# Substitutions in a nanobody directed at an archaeal SCP2 domain

The starting design was a nanobody (VHH) of 113 residues, modelled against an SCP2 domain-containing protein from Candidatus Bathyarchaeota. All structures and effects on binding described here were computed, not measured.

Target sequence: MALIKTPKEFFEKILPKRFNPDKAKNIDIIVNIEILGKNGGRWVVIIKNKELKIKEMEHNSPSISLKINEKDYLDIINGKLGGEEAFFSGKIKFKGNISQALRLKDSGLF

Starting design: DVQLQASGGGSVQAGGSLRLSCVASQNIDDFQVLGWYRQVPGSQRERVALIFQDFPKLAGSVEGRFTISRDNAKNSIYLQMNNLKPEDSAVYYCRANGDNTYWGQGTQVTVSS

Here is the predicted structure of the unmutated complex.
């Protein structure tokens, strides 16, 4: 139950272990995530055909894009800040199709 | 700088209705989240209703009674309040959130038993 210290640790080590392909049957999405800060960067999360691909890059045609400060992102992934609260308080800057984002949120995929 | 002008408050009997309006000084498409909060003396402001694009989110205590809407042509958001109860009495504030957070001045809603 150690706290996650950087976004890179989360994307490279934590998120792949949490992925549940059994719940990905009808999920086809490309998510750009930009994290601002000292340990920030740009990641793309691709879910297609029950497979997860994560790359440190920006996809040209994402389904949705998120931008968030490093501290706020770490608070979300460490359970200190709720994702819905962060979104409605304006800490998550969102672009794209909200219906696809809601489907991903409700899937239980991670 | 963004200005938000709230209006529509007043006094009504329980079971009555009011419609609050909030007019922004710029295009409301520039904001990610718009909405309404309320405050009674001695308490913190609480969320009442928020809207993101066409997707509203209402506090549980007002769901089914209140409706939030937006009119981009008039740079406005609205809160339709039906079946009002004495516990709905508060100062209501509109809020717009984008790169910064902006608050309107409050409008008083008073519901008598």
């Amino acid at each position: 139950m150690a706290l996650i210290k950087t976004p890179k640790e989360f994307f490279e080590k934590i998120l792949p272990k949490r992925f549940n392909p059994d719940k990905a049957k009808n999920i086809d999405i490309i998510v750009n995530i930009e994290i601002l800060g000292k340990n920030g960067g740009r990641w793309v999360v691709i879910i297609k055909n029950k497979e997860l691909k994560i790359k440190e890059m920006e996809h040209n045609s994402p389904s949705i894009s998120l931008k968030i400060n490093e501290k706020d992102y770490l608070d979300i992934i460490n359970g200190k800040l709720g994702g819905e609260e962060a979104f409605f308080s304006g800490k998550i800057k969102f672009k794209g199709n909200i219906s696809q984002a809601l489907r991903l949120k409700d899937s239980g995929l991670f | 700088d963004v200005q938000l002008q709230a209006s529509g408050g007043g006094s009504v009997q329980a079971g009555g209705s009011l419609r609050l309006s909030c007019v922004a000084s710029q295009n409301i498409d520039d904001f990610q989240v718009l909405g309404w909060y309320r405050q009674v003396p001695g308490s913190q402001r609480e969320r009442v209703a928020l809207i993101f694009q066409d997707f509203p989110k209402l506090a549980g205590s007002v769901e089914g009674r209140f409706t939030i809407s937006r009119d981009n042509a008039k740079n406005s958001i609205y809160l339709q309040m039906n079946n009002l109860k004495p516990e709905d009495s508060a100062v209501y504030y509109c809020r717009a959130n984008g790169d910064n957070t902006y608050w309107g001045q409050g409008t008083q809603v008073t519901v008598s038993s």

Residues are numbered sequentially along each chain, not by an antibody convention. The nanobody sat on a largely hydrophobic patch formed by the target's helical residues Phe87, Phe88 and Ile98 and its strand residue Phe94. The binder covered it with Val33 of CDR1 and Leu50, Phe52, Phe55 and Lys57 of CDR2, and Lys57 also formed a salt bridge with target Glu84. Binder Gln32 hydrogen-bonded to the target backbone at Phe87, Ile92 and Phe94, while the backbone of Gly98, in CDR3, bonded to target Lys93.

Each step was made on the best design so far, called the reference, and compared with it. All substitutions were in the binder.

## Phe55→Trp

Phe55, which rested against target Ile98, was enlarged to tryptophan. Predicted affinity increased relative to the starting design, and the variant became the reference. Trp55 reached target Glu84, Phe87, Phe88 and Leu102 as well as Ile98, and binder Gln53 gained hydrogen bonds to the target backbone at Gly96 and Ile98. The larger ring probably covered more of the hydrophobic patch.

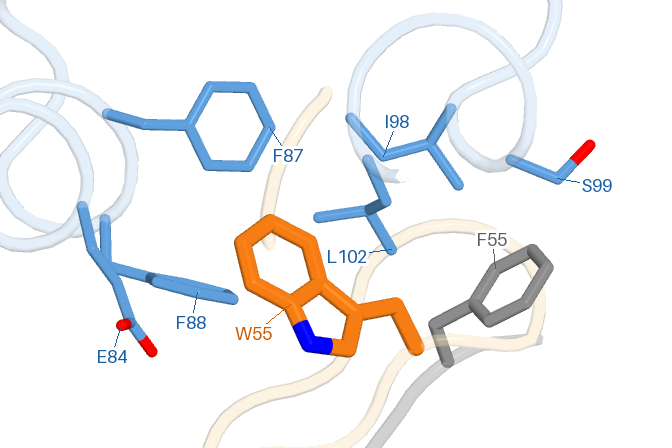
Phe55→Trp, with the old side chain in gray, the new one in orange, and target residues including Phe87, Phe88, Ile98 and Leu102 in blue. Each close-up shows one of several predicted models, with close polar atoms joined by dashes; the text counts only contacts that most of the models share.

## Val33→Tyr

Val33, now touching target Phe87 and Phe88, was replaced by tyrosine. Modelled binding trailed that of the reference, so valine stayed. Tyr33 lay against target Phe88 and hydrogen-bonded to its backbone, but no longer met Phe87. The long aromatic side chain may have fitted poorly where a compact one could touch both rings.

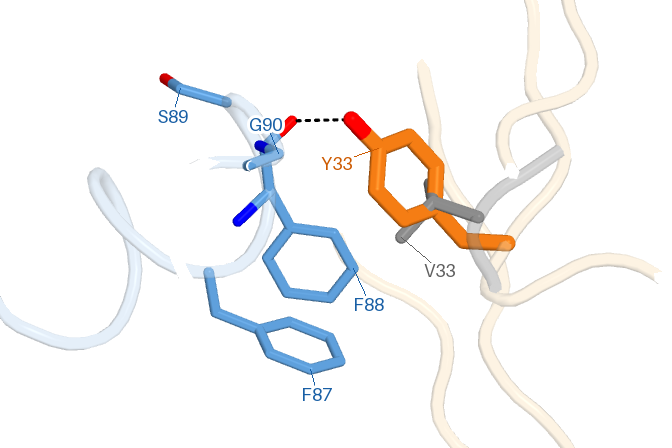
Val33→Tyr beside target Phe87, Phe88, Ser89 and Gly90.

## Val33→Thr and Gln53→Ile

Val33, beside target Phe87 and Phe88, became threonine, while Gln53, bonded to the target backbone at Gly96 and Ile98, became isoleucine. With this pair, affinity was expected to decrease, and neither was kept. The binder shifted: Thr33 touched only target Phe87, Ile53 met target Ala101 and Leu102, and binder Gln32 lost its bond to target Ile92. Isoleucine cannot reproduce glutamine's side-chain hydrogen bonds, a plausible cost, although this step did not separate the substitutions.

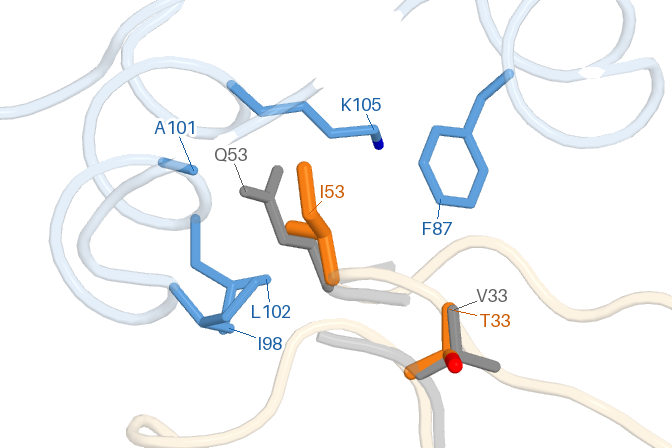
Val33→Thr and Gln53→Ile, with the old binder laid onto the new pose, near target Phe87, Ile98, Ala101 and Leu102.

## Val33→Phe

Phenylalanine was placed at position 33, where valine contacted target Phe87 and Phe88. The predicted effect on affinity was detrimental, and the reference stood. Like tyrosine, Phe33 kept target Phe88 and lost Phe87, suggesting that the difficulty lay with the ring and not with tyrosine's hydroxyl.

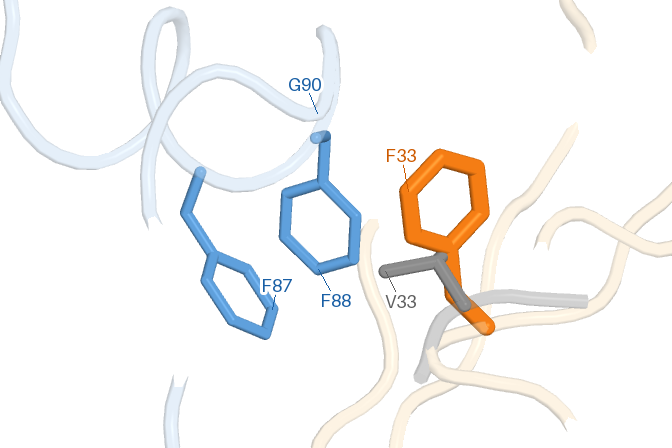
Val33→Phe beside target Phe87, Phe88 and Gly90.

## Leu50→Arg and Phe52→Glu

Leu50, which lay on target Phe88, became arginine, and Phe52, which met target Phe87, Phe94 and Ile98, became glutamate. Computed affinity fell far below that of the reference, and the pair was discarded. The variant could not be placed reliably on the target. Burying charged groups against a nonpolar surface was probably too costly, though neither substitution was tested alone.

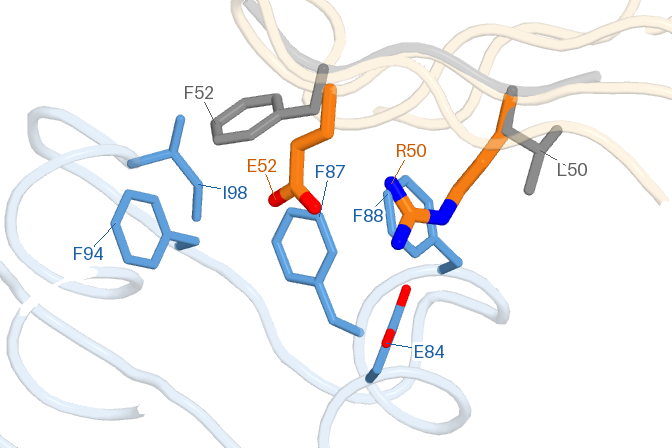
Leu50→Arg and Phe52→Glu, laid onto the earlier design's pose, near target Glu84, Phe87, Phe88, Phe94 and Ile98.

## Asp29→Ser and Phe52→Ile

Asp29, a CDR1 residue without lasting target contact, became serine, and Phe52, against target Phe87, Phe94 and Ile98, became isoleucine. Predicted binding surpassed that of the reference, and both were carried forward.

Ser29 remained off the interface, while Ile52 touched target Phe87, Phe88 and Ile98. Binder Arg47, in the framework, came against target Phe88, binder Arg95 bonded to that residue's backbone, and binder Gln32 recovered a lapsed bond to target Phe87. In exchange, binder Val33 left target Phe88, and binder Trp55 left target Glu84 and Phe87. The smaller side chain at 52 may have let the binder settle around target Phe88, but a contribution from Ser29 could not be excluded.

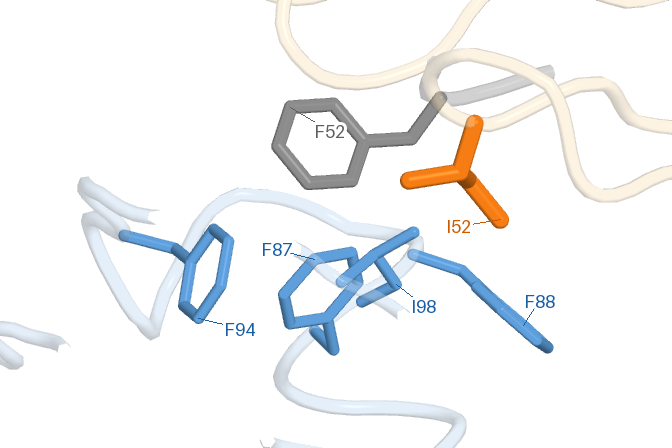
Phe52→Ile among target Phe87, Phe88, Phe94 and Ile98.

## Asn100→Asp

Asn100, in CDR3, had no persistent partner on the target and was changed to aspartate. Affinity was expected to stay about the same, and the reference was retained. Asp100 found no partner either, which probably explained why the added charge mattered little.

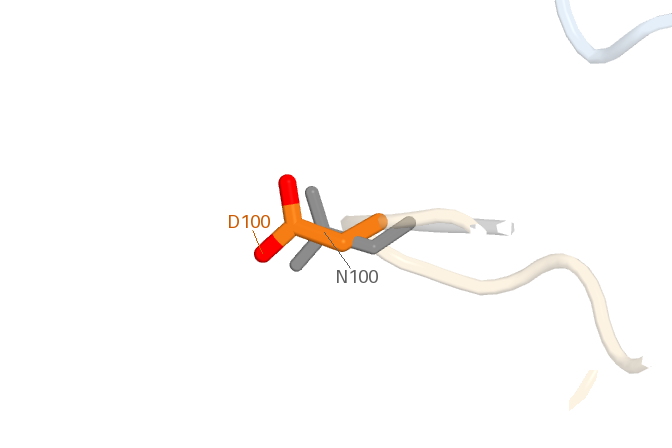
Asn100→Asp, with no target residue close enough to be drawn.

## Gln53→Ile

Gln53, which leaned on target Ile98 and bonded to the target backbone at Gly96 and Ile98, was changed to isoleucine on its own. The computed effect was severely detrimental, and glutamine was kept. No dependable binding arrangement emerged. The amide's bonds to this stretch of backbone probably helped to position CDR2, which a hydrocarbon side chain could not do in the same way.

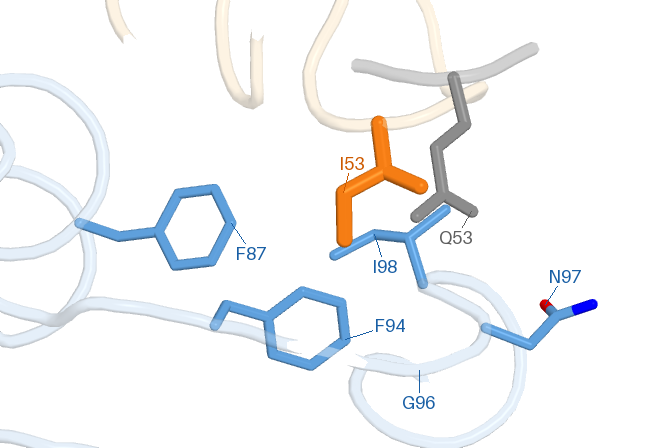
Gln53→Ile, laid onto the earlier design's pose, near target Phe94, Gly96, Asn97 and Ile98.

## Asn97→Ala and Asp99→Ser

In CDR3, Asn97 grazed target Phe88, Ser89 and Gly90, and Asp99 just reached target Lys93. They became alanine and serine, respectively. Predicted affinity decreased sharply relative to the reference, and the pair was dropped. The variant's position on the target was uncertain. Such light contacts did not explain so large a loss, nor could it be assigned to either substitution.

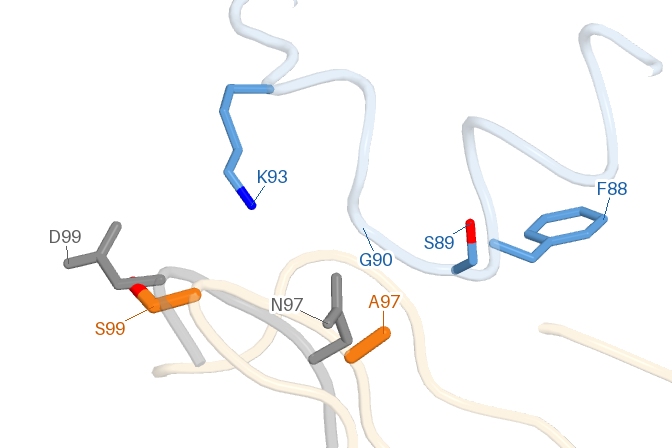
Asn97→Ala and Asp99→Ser near target Phe88, Ser89, Gly90 and Lys93.

## Val33→Ile and Ile52→Phe

Val33, then touching target Phe87, became isoleucine, and Ile52, on target Phe87, Phe88 and Ile98, reverted to phenylalanine. Modelled binding fell short of that of the reference, which remained in place. Ile33 touched target Phe87 and Phe88, while Phe52 traded target Phe88 for Phe94. Binder Trp55 regained target Glu84 and Phe87, but binder Gln32 lost its bonds to target Phe87 and Phe94, and binder Arg47 left target Phe88. The combined bulk may have displaced these neighbours.

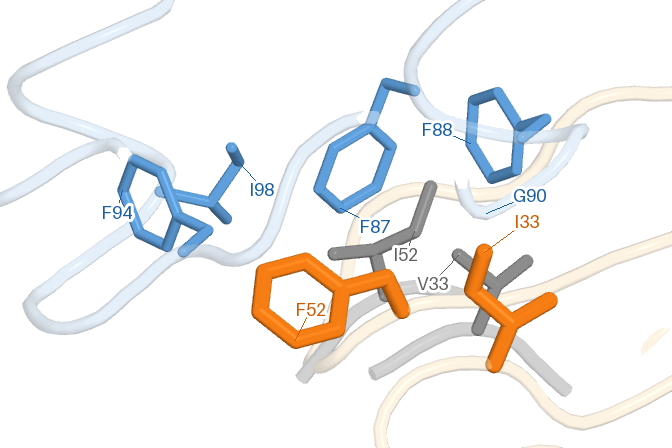
Val33→Ile and Ile52→Phe near target Phe87, Phe88, Phe94 and Ile98.

## Leu58→Tyr and Asn97→Val

Leu58, a CDR2 residue with no sustained target contact, became tyrosine, and binder Asn97, at the fringe of target Phe88, Ser89 and Gly90, became valine. Affinity was predicted to increase, and this variant became the reference. Tyr58 stayed off the interface and Val97 brushed the same residues as before, but binder Val33 regained target Phe88. Valine may have suited the edge of the hydrophobic patch, or either substitution may have adjusted a loop; the contacts did not settle the cause.

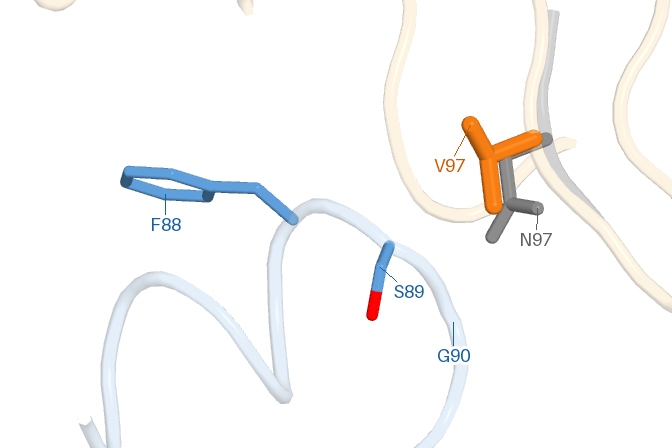
Asn97→Val beside target Phe88, Ser89 and Gly90.

## Gln32→Lys and Ile52→Pro

Gln32, bonded to the target backbone at Phe87, Ile92 and Phe94, became lysine, and Ile52, on target Phe87, Phe88 and Ile98, became proline. The expected effect on affinity was strongly detrimental, and neither was adopted. No well-defined complex was obtained. Lysine cannot both donate and accept hydrogen bonds as an amide does, and proline constrains the backbone, so either could have disrupted the interface.

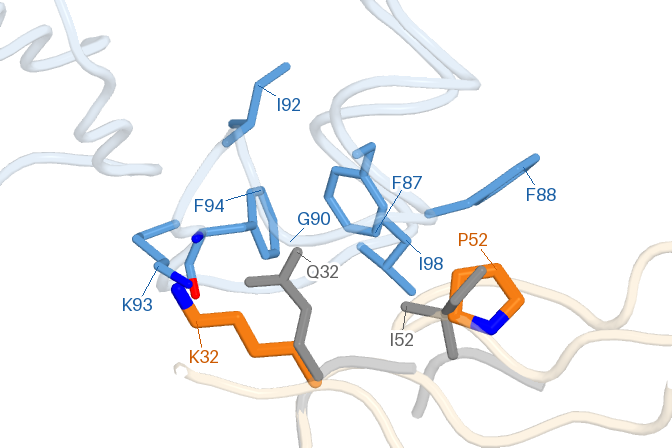
Gln32→Lys and Ile52→Pro, laid onto the earlier design's pose, near target Phe87, Phe88, Ile92, Phe94 and Ile98.

## Pro56→Ile and Asn100→Asp

Pro56 and Asn100, neither in regular contact with the target, became isoleucine and aspartate. Computed affinity roughly matched that of the reference, which was kept. Neither new side chain engaged the target. Binder Trp55 regained target Phe88 and Ile98, contacts it had by then lost, without evident benefit.

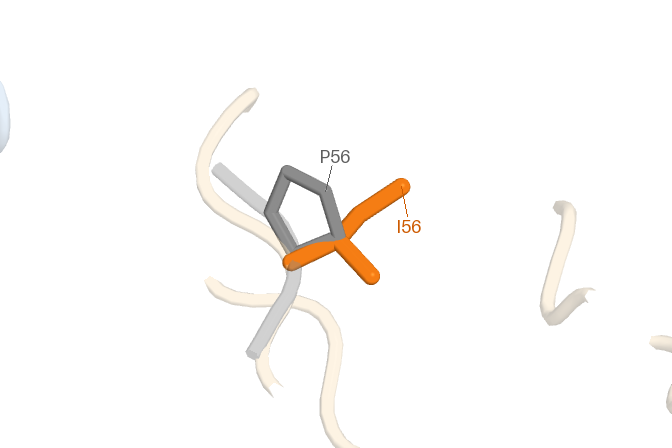
Pro56→Ile, with no target residue near enough to appear.

## Pro56→Ile

Pro56, lying outside the interface, was next changed to isoleucine alone. Predicted binding resembled that of the reference, and proline stayed. Ile56 made no lasting contact, and binder Trp55 again reached target Phe88 and Ile98. The position seemed to influence its neighbour's placement with little net effect.

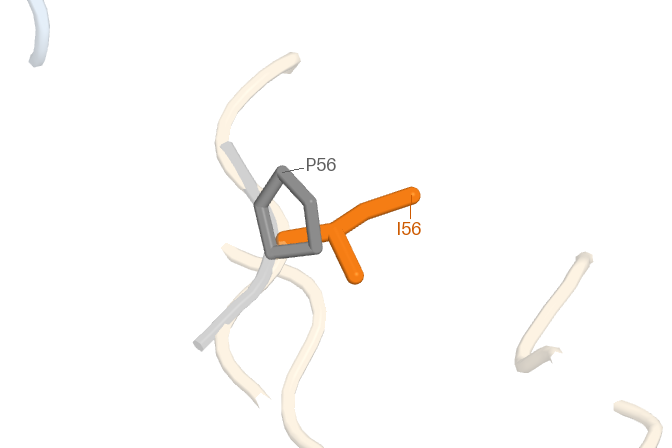
Pro56→Ile, with no target residue within drawing distance.

## Ile52→Phe

Ile52, in contact with target Phe87, Phe88 and Ile98, was returned to phenylalanine with no accompanying substitution. Affinity was expected to decrease greatly, so isoleucine remained. Phe52 again met target Phe94 in place of Phe88. Although binder Trp55 gained target Glu84, Phe87 and Phe88, binder Val33 lost target Phe87 and binder Arg47 lost target Phe88. This step isolated the preference for isoleucine, probably because the aromatic ring kept neighbouring residues from seating well.

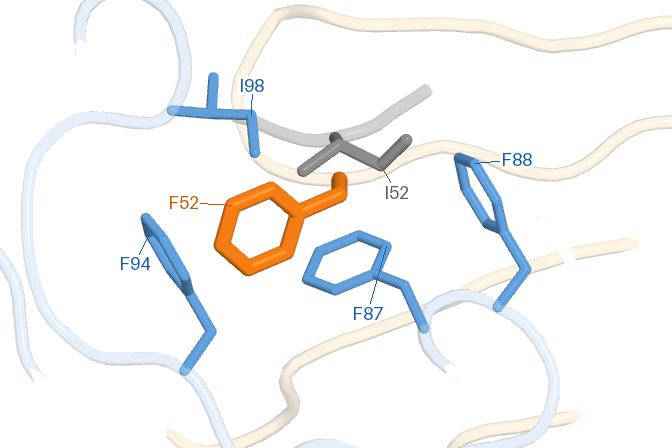
Ile52→Phe among target Phe87, Phe88, Phe94 and Ile98.

## Thr101→Ser

Thr101, a CDR3 residue that only skimmed target Ser89, was trimmed to serine. No appreciable effect on affinity was predicted, and the reference was unchanged. Ser101 had no stable contact, while binder Trp55 picked up target Ile98. The threonine methyl group apparently contributed little.

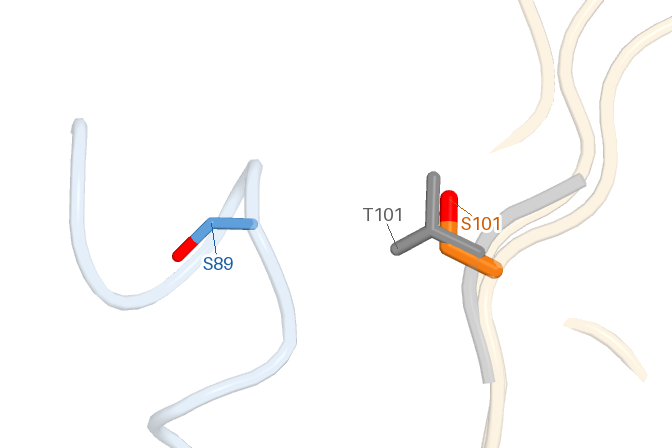
Thr101→Ser near target Ser89.

## Val33→Ile and Pro56→Ile

Val33, against target Phe87 and Phe88, and Pro56, without a target partner, both became isoleucine. Modelled affinity dropped far below that of the reference, and the pair was set aside. Ile33 kept both contacts and Ile56 made none that lasted, but the binder shifted, breaking the bonds from its Gln32 to target Phe87 and from its Gly98 to target Lys93. Since Pro56→Ile alone had been neutral, the extra bulk at 33 was the likelier cause.

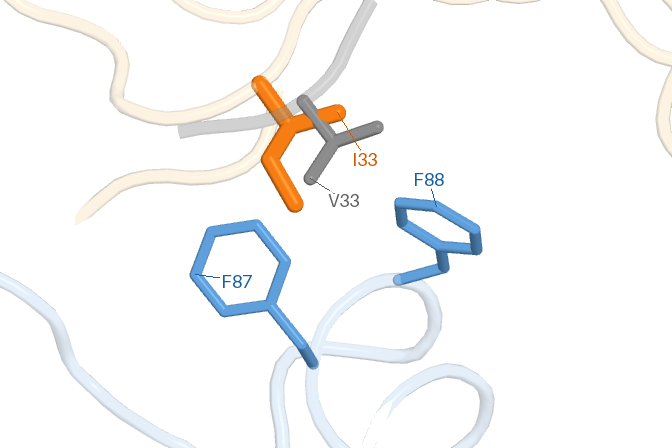
Val33→Ile beside target Phe87 and Phe88.

## The resulting design and the target's preferences

The best design carried Asp29→Ser, Phe52→Ile, Phe55→Trp, Leu58→Tyr and Asn97→Val. Its interface was modelled with confidence, and its predicted binding was far better than that of the starting design.

Final design: DVQLQASGGGSVQAGGSLRLSCVASQNISDFQVLGWYRQVPGSQRERVALIIQDWPKYAGSVEGRFTISRDNAKNSIYLQMNNLKPEDSAVYYCRAVGDNTYWGQGTQVTVSS

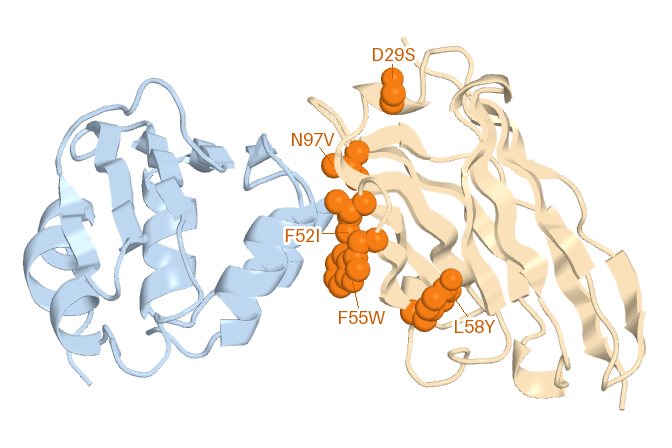
The whole final complex, with the target in pale blue, the binder in pale orange and the side chains that differ from the start as orange spheres.

The predictions favored a closely fitted nonpolar surface over target Phe87, Phe88 and Ile98, bordered by hydrogen bonds to the target backbone. On the binder, this meant compact valine at 33, leucine at 50 and branched, aliphatic isoleucine at 52. Tryptophan was preferred to phenylalanine at 55, where it finally rested on target Leu102. The binder's Gln32 and Gln53 supplied amides for backbone bonding, its Arg47, Lys57 and Arg95 gathered around target Phe88, and its Gly98 backbone held target Lys93.

The predictions disfavored larger side chains at binder position 33, phenylalanine at 52 and isoleucine at 53. They also argued against charges at 50 and 52, lysine at 32 with proline at 52, and alanine at 97 with serine at 99, each tested only as a pair. The substitutions at 56, 100 and 101 made little difference. Overall, added bulk or contact was not favored when it cost the backbone hydrogen bonds or the fit around target Phe87 and Phe88.